The target is a single-stranded DNA-binding protein from an unclassified Holdemania.

Target sequence: MINTVICSGKIGTDLIYNKTAKGDSYAFLKLAVPKRYLGDENRNTHVLIQFNCYGKVADNAFEYAVKGDFCEVQGHVDLDRKRGIMLVADSIRFVSGSRREPADKLGGEEFKGVDDYE

Starting binder sequence: SRRRRELRARVSPELLRRFQREFYRLKDRVLEERRPSYTSDIQRLVAEDIRQNPEQYRQIVLNRWLEENEDREPTLGALMRQARRVIERNLQ

Predicted starting complex, target first:
């Protein structure tokens, strides 16, 4: 059966990237996605969508995600008992609209998060 | 990841508690100061994201300061200056 979410948009914030106590990588990619229907007078034309990234997907996002760039995300819907509906990124295509340094110029893991504080 | 544990150990529990408390106050202040300058709804959405998820941004601030300042003693003032930079960059 089908469980797929596909969004494209502008990366709205710096990537939130961390590791768990066990050393597993995770990230939150905050994507500004245009609204399909503008029935609201509040002037917002976008929504800010969080995709949870895990493992290799998180590490890849850490290397390539740049605030302001476009990307295309394919993922799926999951449910956390405490947090409710979550979107999980399965693959991300980074589509640069500006100059982007290669991953080796960024030093790979320069902006890694704190170890699991618990 | 031993390096991250070593970096985190450089910050006393008291400093972490003070930083958390002052970070929450700072984020509200900076968000209000920058509100008149917004030219897009994405900036408004990011401001709300910071308001709703302050711990995510506090963690970014702490990690970046510690990695950039391995040989310096962490102080509340230094962390708060980094916090302002991080918040302002994300609101641009």
């Amino acid at each position: 059966m089908i469980n797929t979410v596909i969004c494209s948009g502008k990366i709205g914030t710096d990537l939130i990237y961390n590791k768990t106590a066990k050393g597993d990588s995770y990230a939150f990619l905050k994507l500004a996605v245009p609204k399909r229907y503008l029935g609201d007078e509040n002037r917002n034309t976008h929504v800010l969508i969080q995709f949870n990234c895990y493992g290799k997907v998180a590490d890849n996002a850490f290397e390539y995600a740049v605030k302001g760039d476009f990307c295309e995300v394919q993922g799926h819907v999951d449910l956390d008992r405490k947090r409710g509906i979550m979107l999980v990124a399965d693959s991300i295509r980074f589509v640069s609209g500006s100059r982007r340094e290669p991953a080796d110029k960024l030093g790979g893991e320069e902006f890694k998060g704190v170890d699991d504080y618990e | 990841s031993r390096r991250r544990r070593e970096l985190r150990a450089r910050v006393s529990p008291e400093l972490l508690r003070r930083f958390q408390r002052e970070f929450y106050r700072l984020k509200d202040r900076v968000l209000e100061e920058r509100r008149p300058s917004y030219t897009s709804d994405i900036q408004r959405l990011v401001a709300e994201d910071i308001r709703q998820n302050p711990e995510q941004y506090r963690q970014i601030v702490l990690n970046r300061w510690l990695e950039e300042n391995e040989d310096r003693e962490p102080t509340l003032g230094a962390l708060m200056r980094q916090a302002r930079r991080v918040i302002e960059r994300n609101l641009q």

Every structure and outcome here is a computed prediction, not a laboratory measurement.

Is predicted binding better after R44I, or not? The binder's Arg44 hydrogen-bonds to the backbone of the target's Arg43.

Result: Not better; about the same. Ile44 finds no stable partner and the binder shifts, so that hydrogen bond seems dispensable. The starting sequence remains the best design so far.

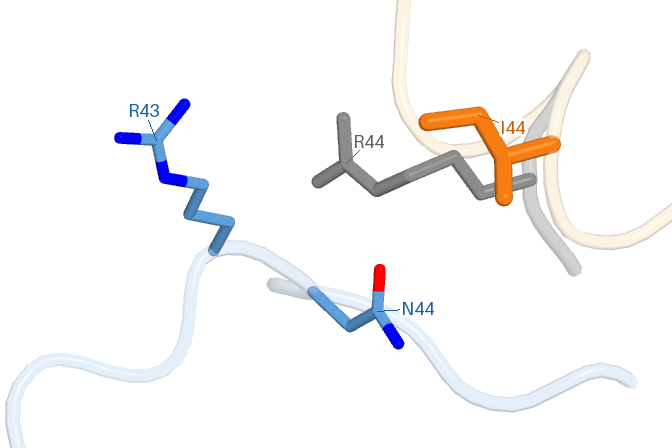
R44I beside the target's Arg43 and Asn44, with the old side chain gray, the new one orange and target residues blue. In every panel, a dashed line is a polar contact in that particular model; the text follows the consensus of the predictions, so the two can differ.

Suppose we need a binder at least as good as the best design so far. Does L45F clear that bar? The binder's Leu45, in helix 3, rests against the target's His46 and Val47.

Result: No, it is predicted to fall far short. Phe45 keeps both neighbors and reaches the target's Asn44, but the binder is repositioned. A rigid ring probably fits poorly where leucine sat.

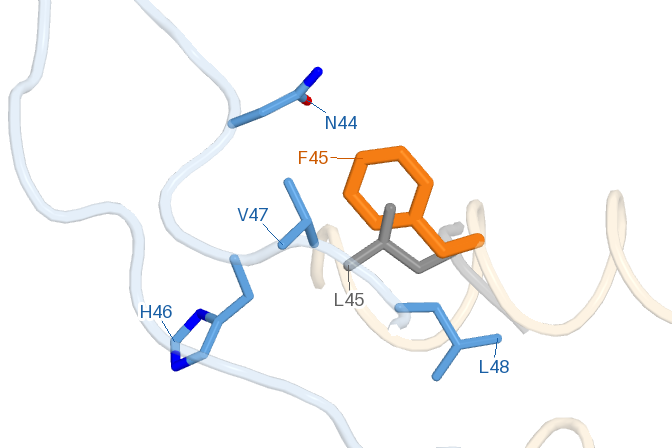
L45F with the target's Asn44, His46, Val47 and Leu48.

How would D41Y change engagement with the target? The binder's Asp41 lies against the target's Asn44 and Thr45, hydrogen-bonding to Thr45's side chain and the backbone of Thr45 and His46.

Result: It weakens predicted engagement. Tyr41 bonds to Asn44 and the His46 backbone but loses Thr45 entirely. The compact carboxylate likely suits this cluster of polar groups better than a long aromatic side chain.

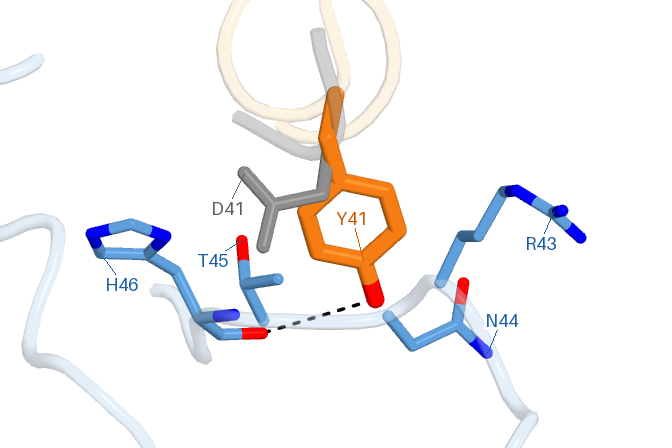
D41Y with the target's Arg43, Asn44, Thr45 and His46.

Is the E67F variant predicted to bind more weakly than the best design so far, or more strongly? The binder's Glu67, in helix 4, only grazes the target's Glu110 and Phe111.

Result: Probably neither; the predictions are roughly equal. Phe67 merely brushes Phe111, apparently too lightly for the two rings to offer much.

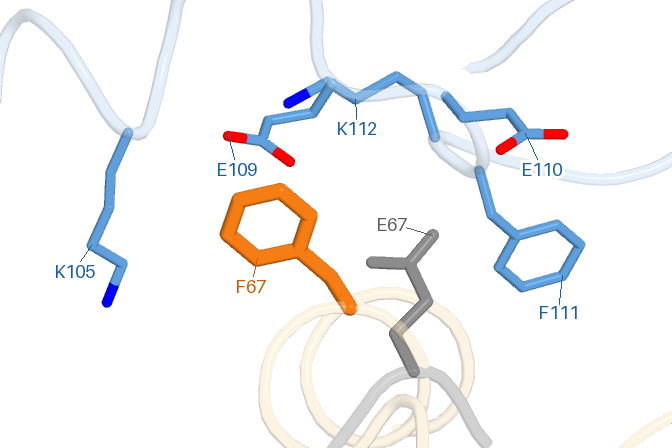
E67F with the target's Glu109, Glu110, Phe111 and Lys112.

Is this binder improved by R4V? Its Arg4, in helix 1, leans on the target's Lys112, putting two positive charges close together.

Result: It appears not; predicted binding hardly changes. Val4 has no lasting contact, while the binder's Arg5 now bonds to the backbone of the target's Thr20 and Ala21. The like-charge pairing was probably costing little.

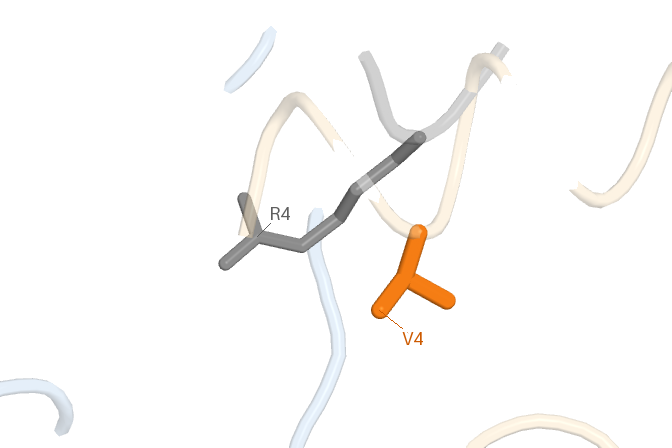
R4V, with the old binder laid onto the new pose and no target residue close enough to draw.

If Q56E were the only difference from the best design so far, would modelled binding remain the same? The binder's Gln56, in helix 4, sits against the target's Ile16 and Phe28 and hydrogen-bonds to its Lys30.

Result: Yes, it is expected to stay about the same. The similarly shaped Glu56 preserves the packing and forms a salt bridge with Lys30. The cost of pulling a charge out of water may offset that attraction.

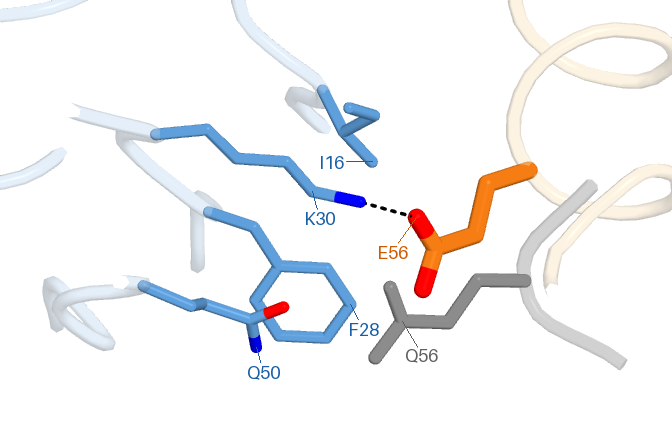
Q56E with the target's Ile16, Phe28, Lys30 and Gln50.

Is computed binding better after D49S, or not? The binder's Asp49, in helix 3, touches the target's Leu48 and Lys30, forming a salt bridge with the lysine.

Result: It is not; the prediction is worse. Ser49 still hydrogen-bonds to Lys30 but gives up the charge pairing and the packing, and either loss could matter.

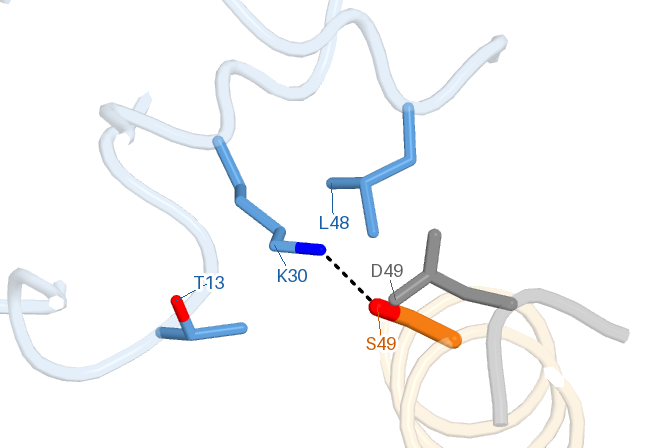
D49S with the target's Thr13, Lys30 and Leu48.

Does N90V at least match the best design so far? The binder's Asn90, in helix 5, nestles against the target's Asp14 and hydrogen-bonds to its side chain and backbone.

Result: No, predicted binding drops sharply. Val90 makes only a backbone hydrogen bond to the target's Lys67, which the binder's Gln92 loses. The binder's Asp41 also sheds contacts. Valine's side chain cannot hydrogen-bond, so an anchor on Asp14 has probably been released.

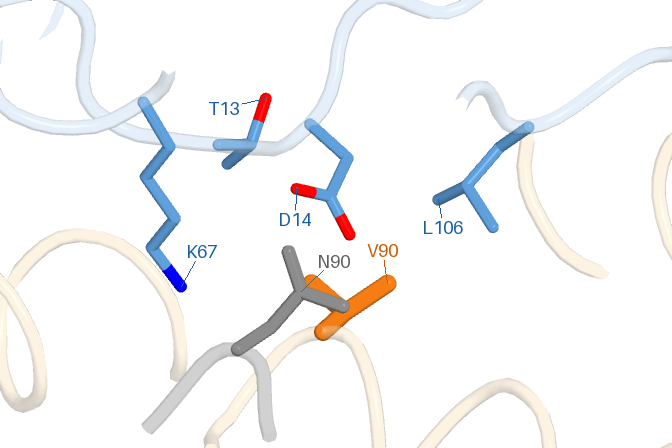
N90V with the target's Thr13, Asp14 and Lys67.

How would L45Y change engagement? The edit again replaces the binder's leucine beside the target's His46 and Val47.

Result: It greatly weakens modelled engagement. Tyr45 touches the same residues, yet the binder moves. Both phenylalanine and tyrosine fare badly here, suggesting that the site favors leucine's smaller, branched shape.

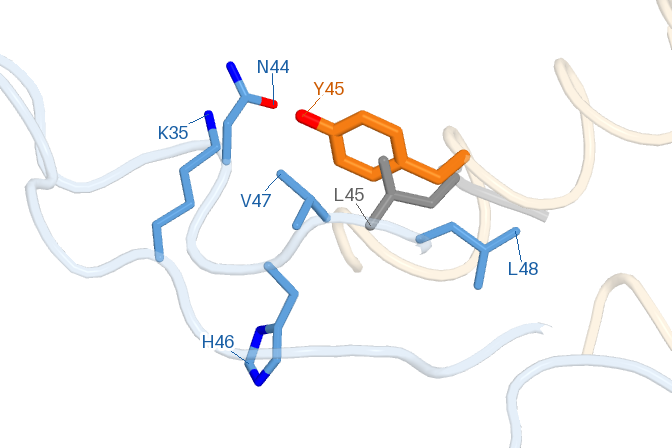
L45Y with the target's Asn44, His46, Val47 and Leu48.

Would the N90Q variant be expected to bind more weakly or more strongly? Recall that the binder's Asn90 holds the target's Asp14 by both side chain and backbone.

Result: More strongly, by prediction. Gln90 keeps those bonds. As the binder resettles, its Arg89 closes against Asp14 and its Gln56 bonds to the target's Gln50, though that bond also appeared with N90V. The same amide on a longer arm plausibly allows a better fit. N90Q is carried forward as the best design so far.

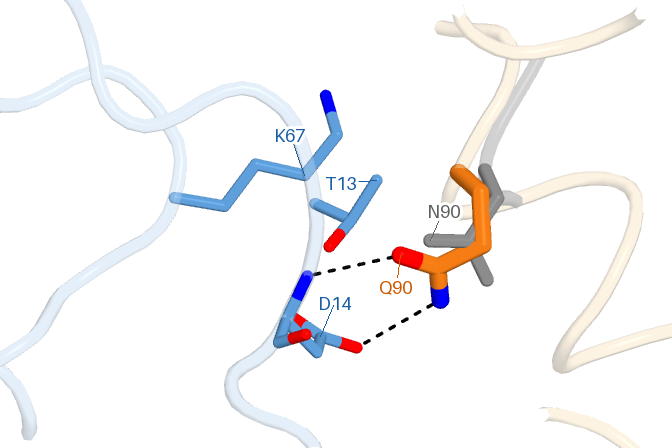
N90Q with the target's Thr13, Asp14 and Lys67.

Is this binder improved by R4K? In the current arrangement, its Arg4 only skims the target's Tyr17 and Asn18.

Result: It appears not; the prediction is much the same. Lys4 just grazes Asn18. Together with R4V, this suggests that position 4 contributes little.

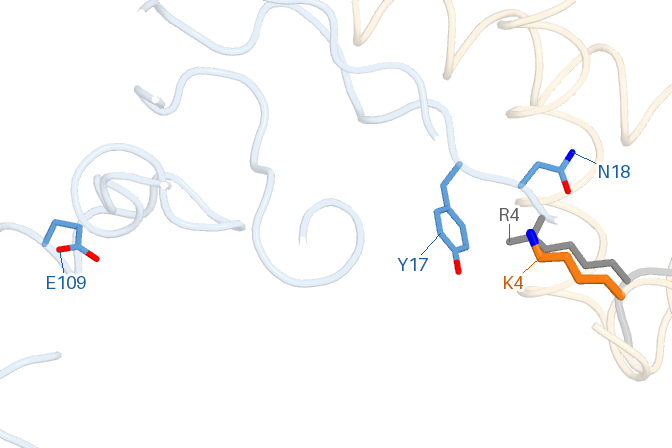
R4K with the target's Tyr17, Asn18 and Glu109.

If I60H were the only difference from the best design so far, would computed binding remain the same? The binder's Ile60, in helix 4, lies against the target's Ile16.

Result: No, it is predicted to increase. His60 still meets Ile16, and the binder adjusts so that its Asn63 hydrogen-bonds to the target's Asn18 and its Arg64 rests on the target's Phe62. The gain may come from this reseating, since histidine's own contact does not explain it. I60H joins N90Q in the best design so far.

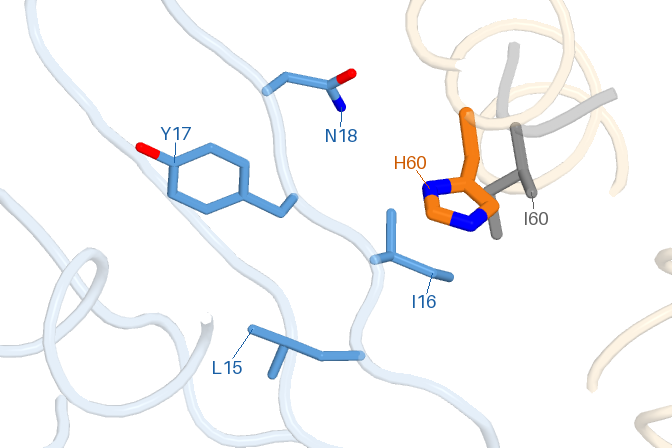
I60H with the target's Leu15, Ile16, Tyr17 and Asn18.

Is predicted binding better after D49E, or not? The binder's Asp49 still contacts the target's Leu48 and pairs with its Lys30.

Result: No, computed binding is worse. Glu49 retains the salt bridge and packing, but the binder shifts and its Arg64 leaves the target's Phe62. Considering serine too, this position seems to need both aspartate's charge and its short reach.

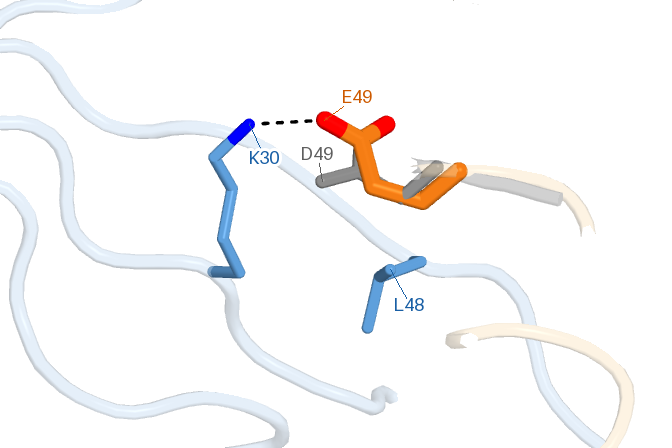
D49E with the target's Lys30 and Leu48.

Again we need at least to equal the best design so far. Does L76F clear the bar? The binder's Leu76, in helix 5, has only glancing contact with the target's Tyr117.

Result: Yes, it roughly matches it in prediction, and is not carried forward. Phe76 settles against Tyr117, but that residue lies at the target's possibly mobile tail, where extra contact may count for little.

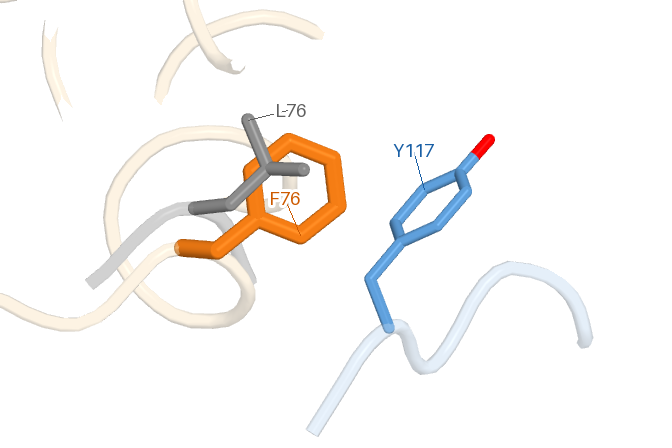
L76F with the target's Tyr117.

How would Q56T change engagement? The binder's Gln56 now hydrogen-bonds to the target's Lys30 and Gln50 while touching its Ile16 and Phe28.

Result: It weakens predicted engagement. Thr56 keeps the packing but loses both hydrogen bonds, and the binder's Arg64 parts from the target's Phe62. Threonine is probably too short, whereas glutamate earlier had the length to reach Lys30.

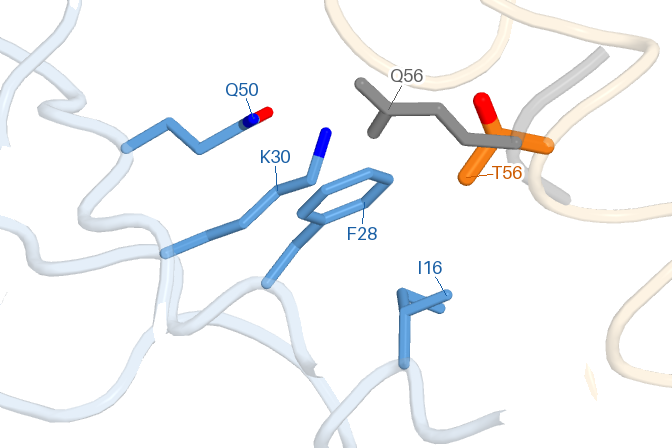
Q56T with the target's Ile16, Phe28, Lys30 and Gln50.

Is the R89P variant predicted to bind more weakly or more strongly? The binder's Arg89, in helix 5, presses against the target's Asp14 and forms a salt bridge with it.

Result: More weakly, most likely, according to the prediction. Pro89 loses Asp14 and takes over the backbone bond to the target's Lys67 from the binder's Gln92. Besides removing the charge, proline may distort the helix carrying Gln90.

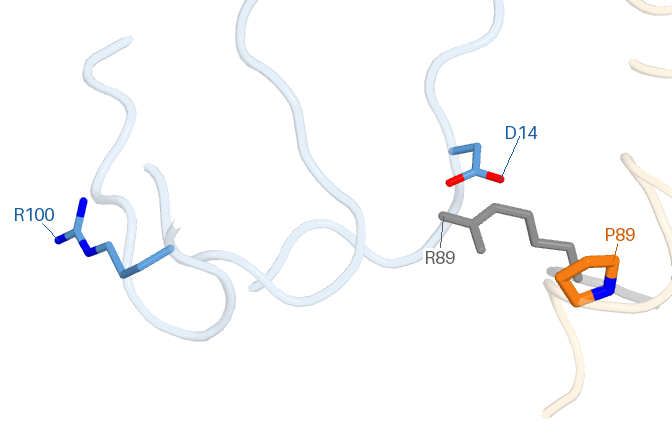
R89P with the target's Asp14 and Arg100.

The best design overall carries I60H+N90Q and is predicted to bind far better than the starting one.

Final sequence: SRRRRELRARVSPELLRRFQREFYRLKDRVLEERRPSYTSDIQRLVAEDIRQNPEQYRQHVLNRWLEENEDREPTLGALMRQARRVIERQLQ

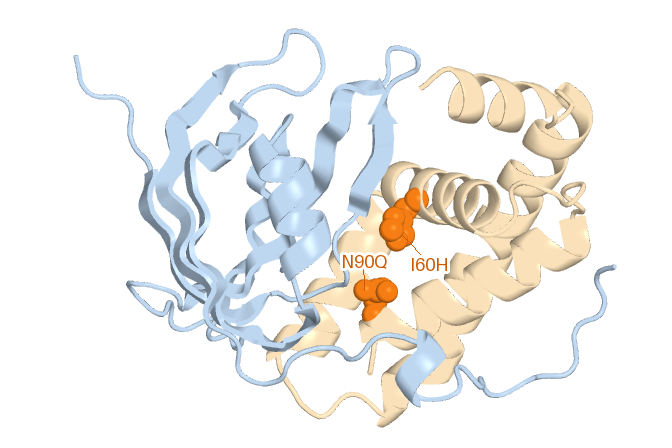
The final complex, with the target pale blue, the binder pale orange and side chains that differ from the start as orange spheres.

So what does this target want from a binder? At its Asp14, the predictions favor a positive charge from binder Arg89 and an amide at position 90, glutamine over asparagine. At its Lys30, they favor a short acid at binder position 49 and a longer polar side chain at 56, glutamine or glutamate, that also covers the target's Ile16 and Phe28. Histidine is preferred to isoleucine at binder position 60, against Ile16. Along the target's Asn44 to Val47, they favor the binder's compact Asp41 and branched Leu45.

The predictions argue against aromatic rings at binder positions 41 and 45, serine or glutamate at 49, threonine at 56, proline at 89 and valine at 90. The edits tried at binder positions 4, 44, 67 and 76 make little predicted difference.